Biochemist: An arginine in a loop, just after a glycine, stands out at this site on a bacterial CBS domain-containing protein. Our binder is an antibody Fv.

The target sequence is: MSMKDTVKMALRKEPPAIGLDDSVEAAIEMLVAGCSTALVVMRGRELVGIVTASDLLHSLNRGDKPGTVTVAEVMSPCELITAKGTKSPCVQLDEDESVADALRIMEEAGTNHMLVSGAGGAVKGIAMMIDLLGQAVA

The starting design is: VH: EVQLVESGGGLVQPGGSLRLSCAASGFTFDYYRMHWVRQAPGKGLEWVASIDPDDGDTYYADSVKGRFTISADTSKNTAYLQMNSLRAEDTAVYYCARSENPFFLLFLEYWGQGTLVTVSS VL: DIQMTQSPSSLSASVGDRVTITCRASQSIYQNLAWYQQKPGKAPKLLIYSADYLESGVPSRFSGSRSGTDFTLTISSLQPEDFATYYCQQTMSTPVTFGQGTKVEIK

Folding the sequences together gives this model.
């Protein structure tokens, strides 16, 4: 029964948003302040990617200087639903996807975070694997 | 063209009730968030309430929680603000406004003309 | 709650002047800020979103900038039609909050 619930039941609808030109340092500070593991990356009103704690960790481990390297240089770019072009795929879920199928898709894609779309293809938030796992055993 | 038209304002006694309407046209109503923002005479802007018509999620300013209810009727492309237990400090022009649906895009890109609510004994 | 403190509360300037209005957030809001113009008797109009992006149809004499928690709206050469009150708004979280406004008067 809980595995048949939809992603919208466990959706984080208030994901923090950071700008494309903000530094890795600013992104780390934002994740820490919000107790979050992912940020939505924006260019104006256009969603252009996700940056995760793992992306930031990878940047630090390769010796990047966090005050000078930008989010654009370390993020995972997303495929946009708009008529504008895309750079690379960003895995998205429909909000009506079952928790069971969402968890399978995350495992197959090797990701713990997925953008979730709803009516009109609008991004409704982020599904996090930990939240979906919580829904699955509830 | 996007249009938002407020109605339902008027004079009401303290403790009374009013229901405001915001008739929307020129866009697919449930693809966007709707907001109420008020402005007391000679004062600044104060956010009041928001609704996502797609899933019914609602948000309120602390000053109106428990007294005001925002709702939407997608079949009529209309948002509502039910105002109960009105107080003198609720006197304001009430604007409806539209933003993009994602929570991180709360820029109020279209506004109605406003409707005046006066709460006076 | 995130408080937005605007300064100055009012100013007078001549046509052609460079005008600067500031807004300070009580905590980090990153790029999550909008600017609005409101003329007397009219609804507000969105000018700038995401701190420094101009809304479609807004004249290029308007610009926004950000330094930490300080945000600036600049009008590079004030025009007669720019007489209005200007508000900032944080867009990071609910409750949505506005600055108290800056009234710009043409001298």
């Amino acid at each position: 029964m809980s595995m048949k619930d939809t992603v919208k039941m466990a959706l984080r609808k208030e994901p923090p948003a950071i700008g494309l030109d903000d530094s890795v340092e600013a992104a780390i500070e934002m994740l820490v302040a919000g107790c979050s593991t992912a940020l939505v990356v924006m260019r104006g009103r256009e969603l252009v990617g996700i940056v995760t704690a793992s992306d930031l960790l990878h940047s630090l481990n390769r010796g990047d200087k966090p005050g000078t390297v930008t989010v654009a240089e370390v993020m995972s770019p997303c495929e946009l639903i708009t008529a504008k072009g895309t750079k690379s795929p960003c895995v998205q879920l429909d909000e009506d996807e079952s928790v069971a199928d969402a968890l399978r898709i995350m495992e197959e894609a090797g990701t713990n975070h997925m953008l979730v779309s709803g009516a009109g293809g609008a991004v409704k938030g982020i599904a996090m694997m930990i939240d979906l796992l919580g829904q699955a055993v509830a | 063209e996007v249009q938002l038209v407020e109605s339902g304002g008027g004079l009401v006694q303290p403790g009374g009730s009013l229901r405001l309407s915001c008739a929307a046209s020129g866009f697919t109503f449930d693809y966007y968030r709707m907001h109420w923002v008020r402005q007391a005479p000679g004062k600044g802007l104060e956010w009041v309430a928001s609704i996502d018509p797609d899933d019914g999620d609602t948000y309120y300013a602390d000053s109106v929680k428990g007294r005001f209810t925002i709702s939407a009727d997608t079949s009529k492309n209309t948002a509502y603000l039910q105002m109960n237990s009105l107080r003198a400090e609720d006197t304001a022009v009430y604007y409806c406004a539209r933003s993009e649906n994602p929570f991180f895009l709360l820029f109020l890109e279209y506004w109605g003309q406003g409707t005046l609510v006066t709460v006076s004994s | 709650d995130i408080q937005m403190t605007q300064s100055p509360s009012s100013l007078s300037a001549s046509v052609g002047d460079r005008v600067t209005i500031t807004c300070r957030a009580s905590q980090s809001i990153y790029q999550n800020l909008a600017w609005y113009q409101q003329k007397p008797g009219k609804a507000p109009k969105l000018l700038i979103y995401s701190a420094d992006y101009l809304e479609s149809g807004v004249p290029s004499r308007f610009s926004g900038s950000r330094s930490g928690t300080d945000f600036t709206l600049t009008i590079s050469s004030l025009q007669p039609e720019d007489f209005a009150t200007y508000y900032c708004q944080q867009t990071m979280s609910t409750p949505v909050t506005f600055g108290q406004g800056t009234k710009v008067e043409i001298k």

Structural biologist: The structures and outcomes here are all computed predictions, with nothing measured in an assay. Numbering runs sequentially along each chain. Binder residues carry VH or VL, and all others are the target's. That arginine is Arg45.

Biochemist: Is VL p.Gln31Tyr + VL p.Tyr53Phe predicted to strengthen or weaken binding?

Structural biologist: Weaken it. In CDR-L1, VL Gln31 hydrogen-bonds to the backbone of Ala17 and Gly19 and lies against Ile18, whereas tyrosine only rests on Gly19. In CDR-L2, VL Phe53 keeps the tyrosine's contacts with Arg43 and Gly44. I suspect a bulky ring fits poorly at VL 31.

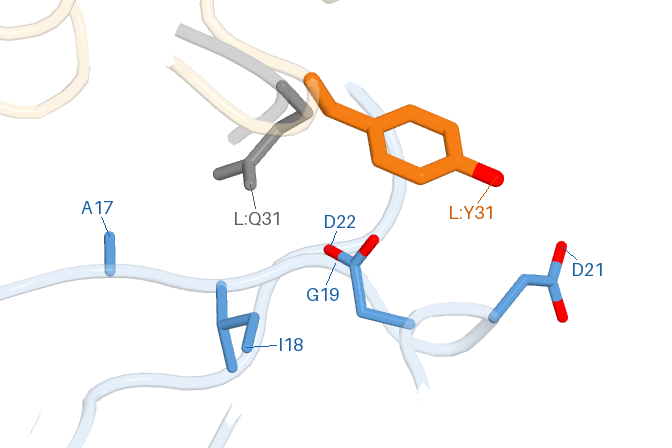
VL p.Gln31Tyr near Ala17, Ile18 and Gly19, with the old side chain gray, the new one orange and target residues blue. These views use one predicted model apiece and draw its polar contacts as dashes; a bond that most other predictions lack is treated as absent in the text.

Biochemist: How does VH p.Leu105Phe + VL p.Asn32Thr + VL p.Tyr53Trp compare with the best design so far?

Structural biologist: Its predicted affinity falls short. VH Phe105 in CDR-H3 covers Met42 and Arg45 as leucine does, but VL Thr32 loses asparagine's hydrogen bond to the Ala17 backbone, and VL Trp53 only grazes Gly44. The binder also shifts, perhaps to accommodate the larger rings.

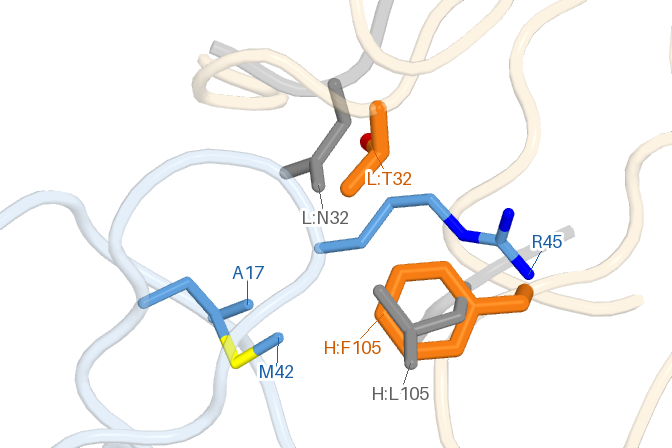
VH p.Leu105Phe and VL p.Asn32Thr, with Ala17, Met42 and Arg45.

Biochemist: Does VH p.Tyr31Phe + VL p.Asn32Gly push affinity up or down?

Structural biologist: Far down, in the prediction. In CDR-H1, either ring sits on Ala119 and Gly120. VL Gly32 has no side chain to reach Ala17, and neighboring VL Gln31 lets go of Ile18 and the Gly19 backbone. That loosening of CDR-L1 seems the likelier cause.

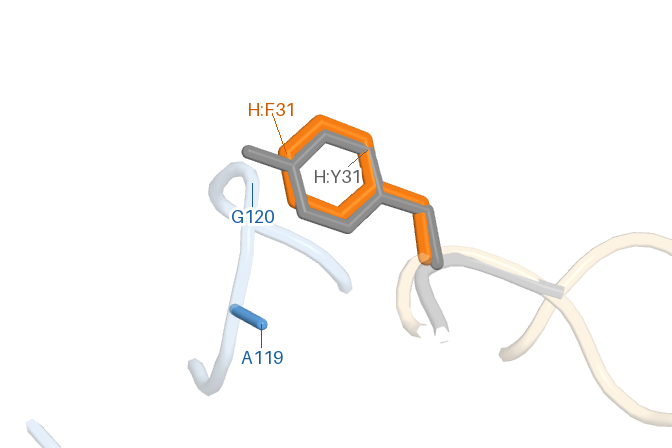
VH p.Tyr31Phe beside Ala119 and Gly120.

Biochemist: What does VL p.Ser50Thr + VL p.Tyr53Ser do to affinity?

Structural biologist: It sharply reduces predicted affinity. In the starting design, VL Ser50 hydrogen-bonds to the Gly44 backbone while VL Tyr53 lies over Arg43 and Gly44. The variant has no reliable placement, so I can only infer that an extra methyl crowds this loop or that the ring is missed.

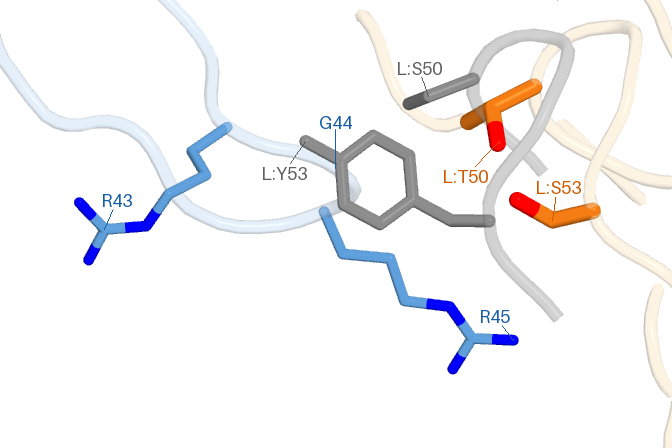
VL p.Ser50Thr and VL p.Tyr53Ser by Arg43, Gly44 and Arg45.

Biochemist: Would VH p.Pro102Val + VH p.Leu105Tyr + VL p.Tyr30Trp strengthen or weaken the interaction?

Structural biologist: It is predicted to weaken it greatly. Originally VH Pro102 touches Val123, VH Leu105 touches Met42 and Arg45, and VL Tyr30 meets Ala26 and Met30, hydrogen-bonding to the latter's backbone. The new arrangement is too uncertain to read. Losing proline may relax CDR-H3, and tryptophan lacks tyrosine's hydroxyl.

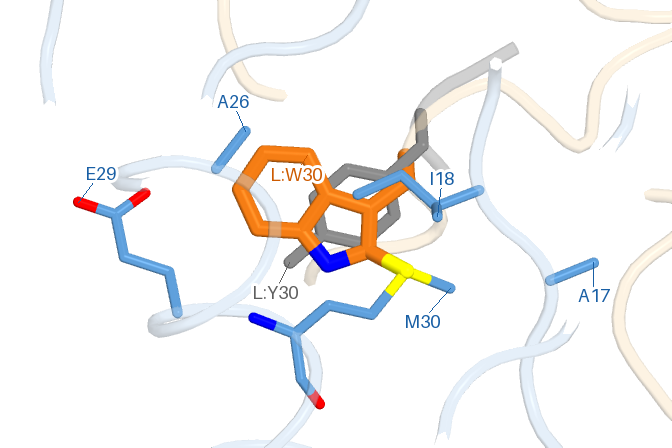
VL p.Tyr30Trp near Ala26, Glu29 and Met30.

Biochemist: How does VH p.Asp55Tyr + VH p.Pro102Ile + VH p.Phe104Ile measure up?

Structural biologist: Far below the best design so far in predicted affinity, with no trustworthy docking. Besides the proline, it gives up the salt bridges from VH Asp55 in CDR-H2 to Lys13 and Lys124. It also removes the VH Phe104 ring from a hydrophobic patch of Pro15, Ala17, Val40, Met42, Leu47 and Val123, which isoleucine may fill less well.

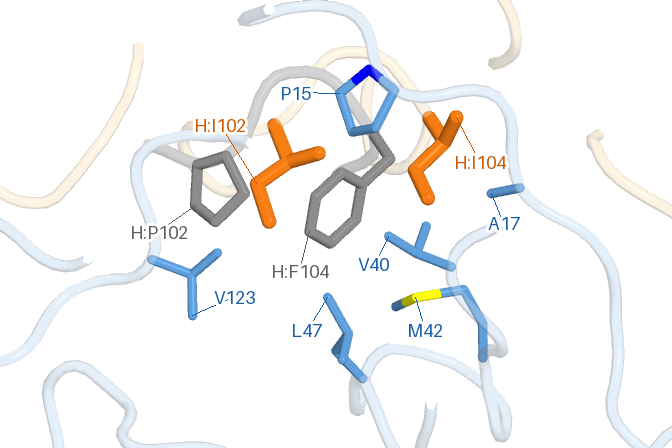
VH p.Phe104Ile and VH p.Pro102Ile, with Pro15, Val40, Met42 and Val123.

Biochemist: Which way does VL p.Gln31Asn + VL p.Val96Leu move affinity?

Structural biologist: Steeply down, by prediction, and the binder finds no convincing position. Asparagine is a carbon shorter and might miss the backbone that glutamine reaches. VL Val96 in CDR-L3 has no lasting target contact, so any effect of leucine there could be indirect.

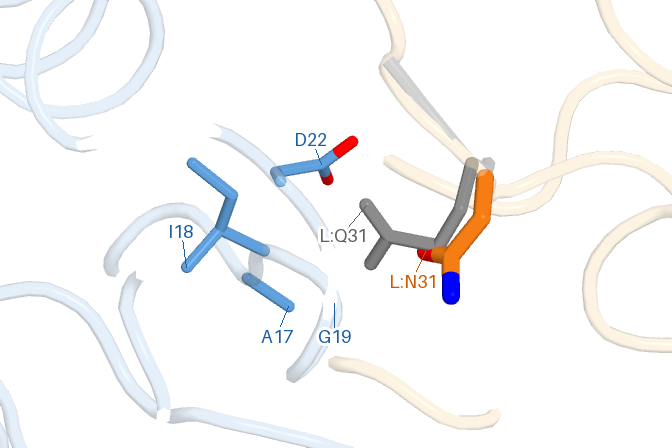
VL p.Gln31Asn beside Ala17, Ile18 and Gly19.

Biochemist: What is the effect of VH p.Phe103Leu + VL p.Tyr49Arg?

Structural biologist: A large drop in expected affinity. VH Phe103 starts out against Glu14, and the framework residue VL Tyr49 against Gly44 and Arg45. The variant's contacts can't be modelled with confidence, but placing an arginine next to Arg45 plausibly causes repulsion.

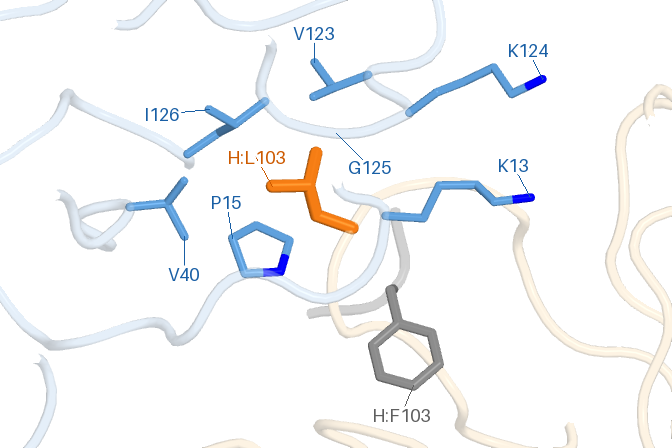
VH p.Phe103Leu near Lys13, Pro15, Val123 and Lys124.

Biochemist: Is binding stronger or weaker with VL p.Glu55Gln + VL p.Met92Tyr?

Structural biologist: Predicted to be stronger, so this becomes the best design so far. VL Gln55 trades a salt bridge with Arg45 for a hydrogen bond, while in CDR-L3, VL Tyr92 settles on Met30, which methionine only brushes. Aromatic rings pair well with methionine, and that may outweigh the lost charge and the loss of VH Pro102's contact with Val123. Neither edit is tested alone.

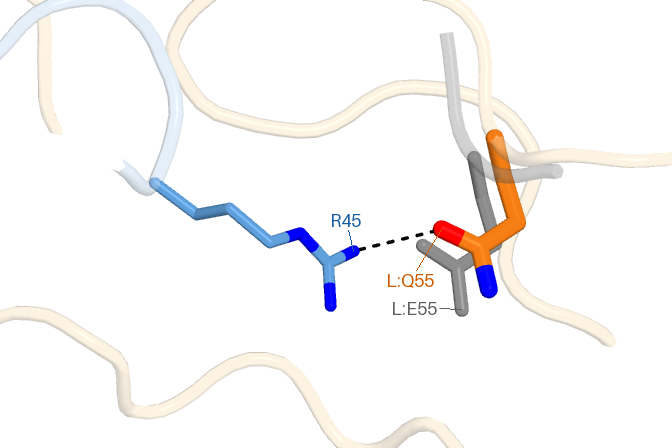
VL p.Glu55Gln next to Arg45.

Biochemist: Against that design, where does VH p.Asn101Trp + VL p.Gln31Val + VL p.Tyr49Glu stand?

Structural biologist: Its predicted affinity is much lower. VH Trp101 reaches Thr82 and Ala83 but loses asparagine's hydrogen bond to Lys124. VL Val31 drops glutamine's contacts, and VL Glu49 replaces ring packing with a salt bridge to Arg45. The binder moves, so the new contacts apparently come at the expense of the overall fit.

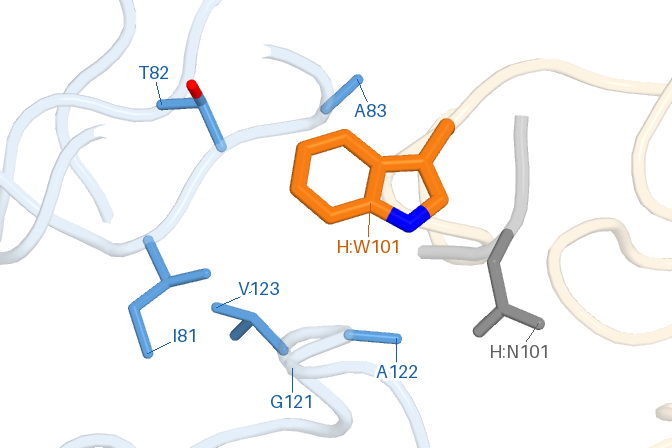
VH p.Asn101Trp near Thr82, Ala83 and Ala122, with the old binder laid onto the new pose.

Biochemist: Does affinity go up or down with VH p.Arg33Tyr + VL p.Tyr92Lys?

Structural biologist: Down by a wide margin, as modelled. VH Arg33 in CDR-H1 pairs with Glu14 in the best design so far, while tyrosine merely skims Lys13. VL Lys92 hardly meets Met30, where the ring sits well. Both edits seem to remove a good chemical match.

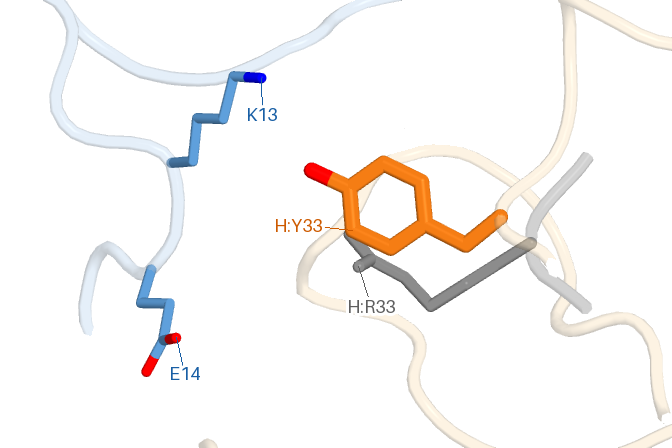
VH p.Arg33Tyr beside Lys13 and Glu14.

Biochemist: What does VL p.Asn32His + VL p.Tyr53Phe do?

Structural biologist: It raises predicted affinity, and both edits are carried forward. VL Asn32 by now scarcely reaches Ala17, whereas histidine hydrogen-bonds to its backbone and packs against it. VL Phe53 keeps the Arg43 and Gly44 contacts, so the hydroxyl looks dispensable. Histidine is the likelier contributor, and the gain comes even though VL Tyr92 slips off Met30.

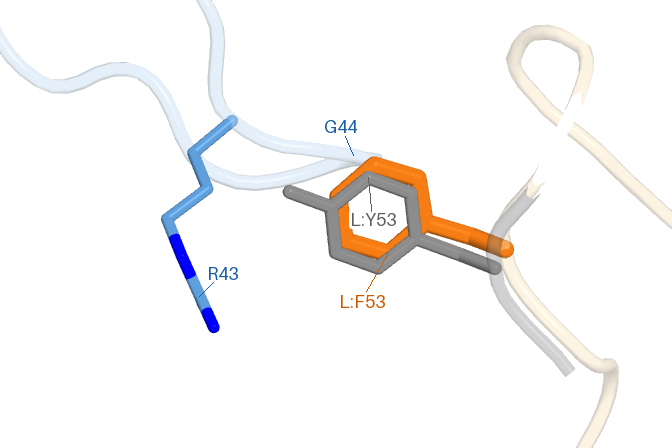
VL p.Tyr53Phe against Arg43 and Gly44.

Biochemist: Does VH p.Leu106Arg + VH p.Phe107Ile + VL p.Gln31Gly strengthen or weaken binding?

Structural biologist: It is predicted to strengthen it, giving a new best design so far. VH Arg106 forms a salt bridge with Glu14, where leucine makes no lasting contact. VH 107 stays off the target either way, and VL Gly31 gives up glutamine's remaining contact, with Ile18. VH Asp52 switches from Lys124 to Lys13, which also gains a hydrogen bond from VH Tyr59. The new charge pairing may explain the gain, though the edits aren't separated.

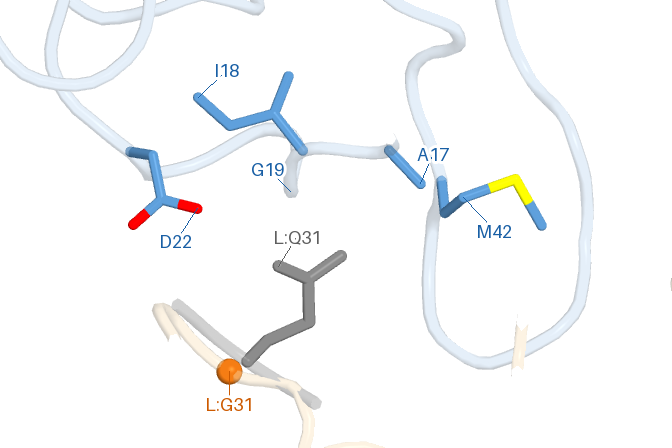
VL p.Gln31Gly near Ala17, Ile18 and Gly19.

Biochemist: How does VH p.Ser99Ala + VL p.Val96Leu compare with that?

Structural biologist: It falls far short in predicted affinity. Neither position holds the target before or after, so direct contacts don't explain it. The VH Asp55 bridge to Lys124 and the VH Tyr59 bond to Lys13 disappear, possibly because the loops are supported differently.

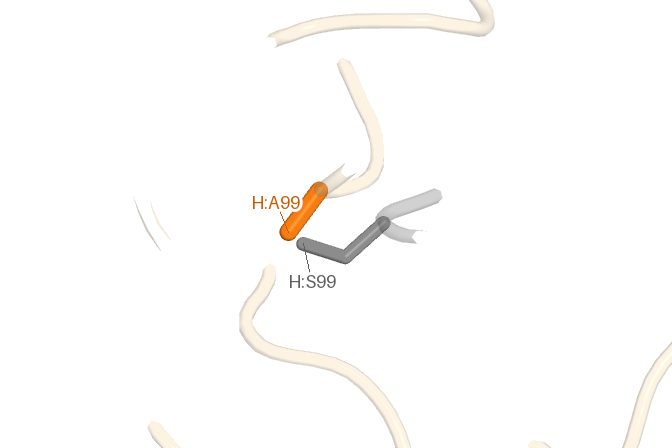
VH p.Ser99Ala, with no target residue close enough to draw.

Biochemist: Does VL p.Asp52Ser + VL p.Thr94Tyr push affinity up or down?

Structural biologist: A long way down, in the model. VL 52 stays clear of the target, and VL 94 only brushes Glu14 as either residue. Yet the binder shifts and loses those same two links to the lysines, along with VH Phe103's present contact with Lys124. The larger CDR-L3 side chain may be displacing its neighbors.

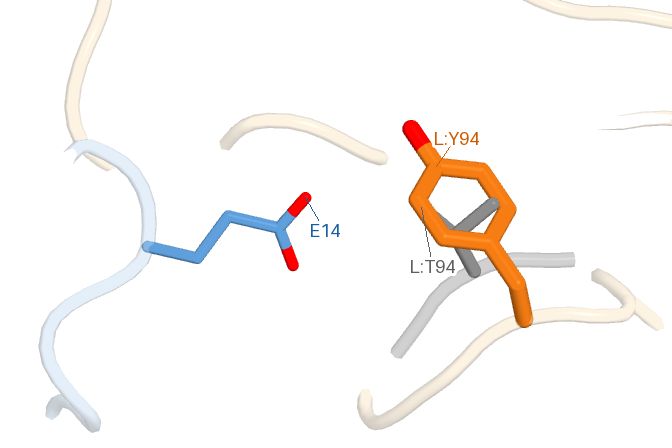
VL p.Thr94Tyr near Glu14.

Biochemist: What does VH p.Phe103Asp + VL p.Thr94Tyr do to affinity?

Structural biologist: It reduces it, by prediction. VH Asp103 abandons the ring's contact with Lys124 and only grazes Lys13, forming no salt bridge. VL Tyr94 still gains nothing at Glu14. VH Pro102 picks up Val123 and Lys124, but VH Tyr31 leaves Ala119 and Gly120, and VH Asp55 loses Lys124.

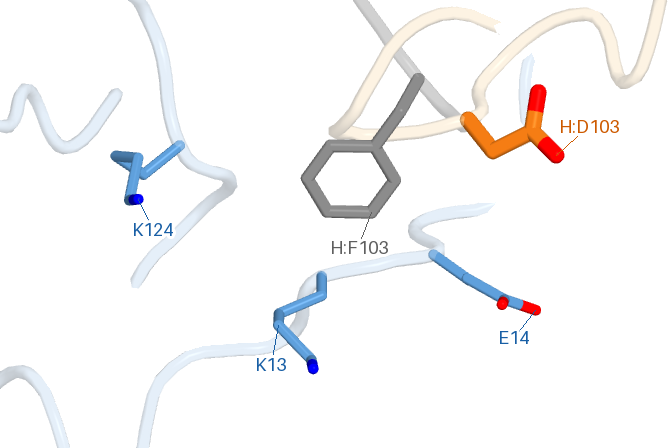
VH p.Phe103Asp with Lys13, Glu14 and Lys124.

Biochemist: Is VH p.Phe103Asp + VL p.Asp52Ser + VL p.Thr94Tyr expected to strengthen or weaken binding?

Structural biologist: Weaken it, in the prediction. VH Asp103 and VL Ser52 make no stable contact, VL Tyr94 remains at the fringe of Glu14, and the VH Asp55 bridge to Lys124 breaks again. The loss is milder than with the two VL edits alone, so aspartate seems to soften it. VL Tyr94, common to all three variants, is the main suspect.

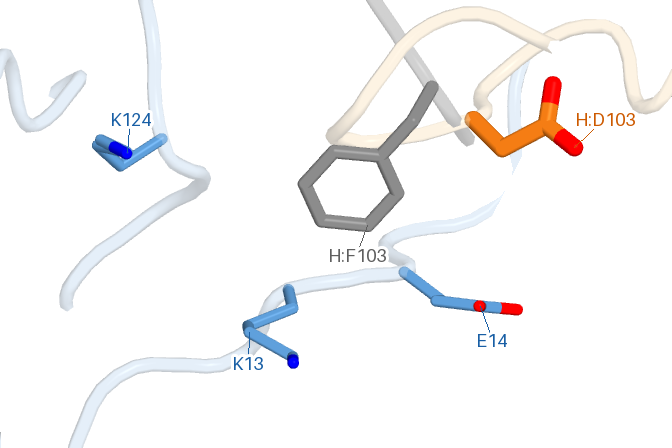
VH p.Phe103Asp shown near Lys13, Glu14 and Lys124.

Biochemist: Which design is best overall?

Structural biologist: The one carrying VH p.Leu106Arg + VH p.Phe107Ile + VL p.Gln31Gly + VL p.Asn32His + VL p.Tyr53Phe + VL p.Glu55Gln + VL p.Met92Tyr. It is predicted to bind far better than the start, with a confidently modelled interface.

Its sequence is: VH: EVQLVESGGGLVQPGGSLRLSCAASGFTFDYYRMHWVRQAPGKGLEWVASIDPDDGDTYYADSVKGRFTISADTSKNTAYLQMNSLRAEDTAVYYCARSENPFFLRILEYWGQGTLVTVSS VL: DIQMTQSPSSLSASVGDRVTITCRASQSIYGHLAWYQQKPGKAPKLLIYSADFLQSGVPSRFSGSRSGTDFTLTISSLQPEDFATYYCQQTYSTPVTFGQGTKVEIK

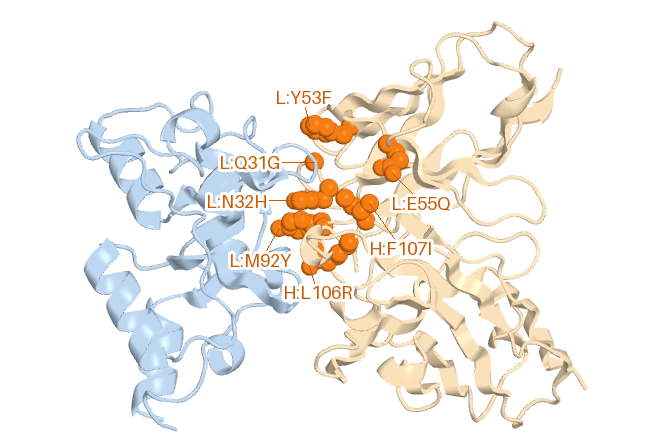
The final complex, with the target pale blue, the binder pale orange and the changed side chains as orange spheres.

Biochemist: So what does this target want from a binder?

Structural biologist: The predictions favor a hydrophobic center ringed by matched charges. VH Phe104 covers Pro15, Val40 and Val123, with VH Pro102 and VH Leu105 on Met42. Aspartates at VH 52, 54, 55 and 57 meet Lys13 and Lys124, arginines at VH 33 and 106 meet Glu14, and VL Arg66 meets Asp22. Arg45 takes VH Glu109 and a neutral VL Gln55.

Modest rings suit the rim, with VL Tyr49 and VL Phe53 around Gly44, VL Tyr30 on Ala26 and Met30, and VH Tyr31 on Ala119 and Gly120. Exposed backbone at Ala17 and Gly44 is served by VL His32 and VL Ser50.

The predictions argue against stripping those rings or charges, shrinking VL 32, putting positive charge beside Arg45, or enlarging VL 94 or 96. Since the edits come in groups, each of these single-position preferences is an inference.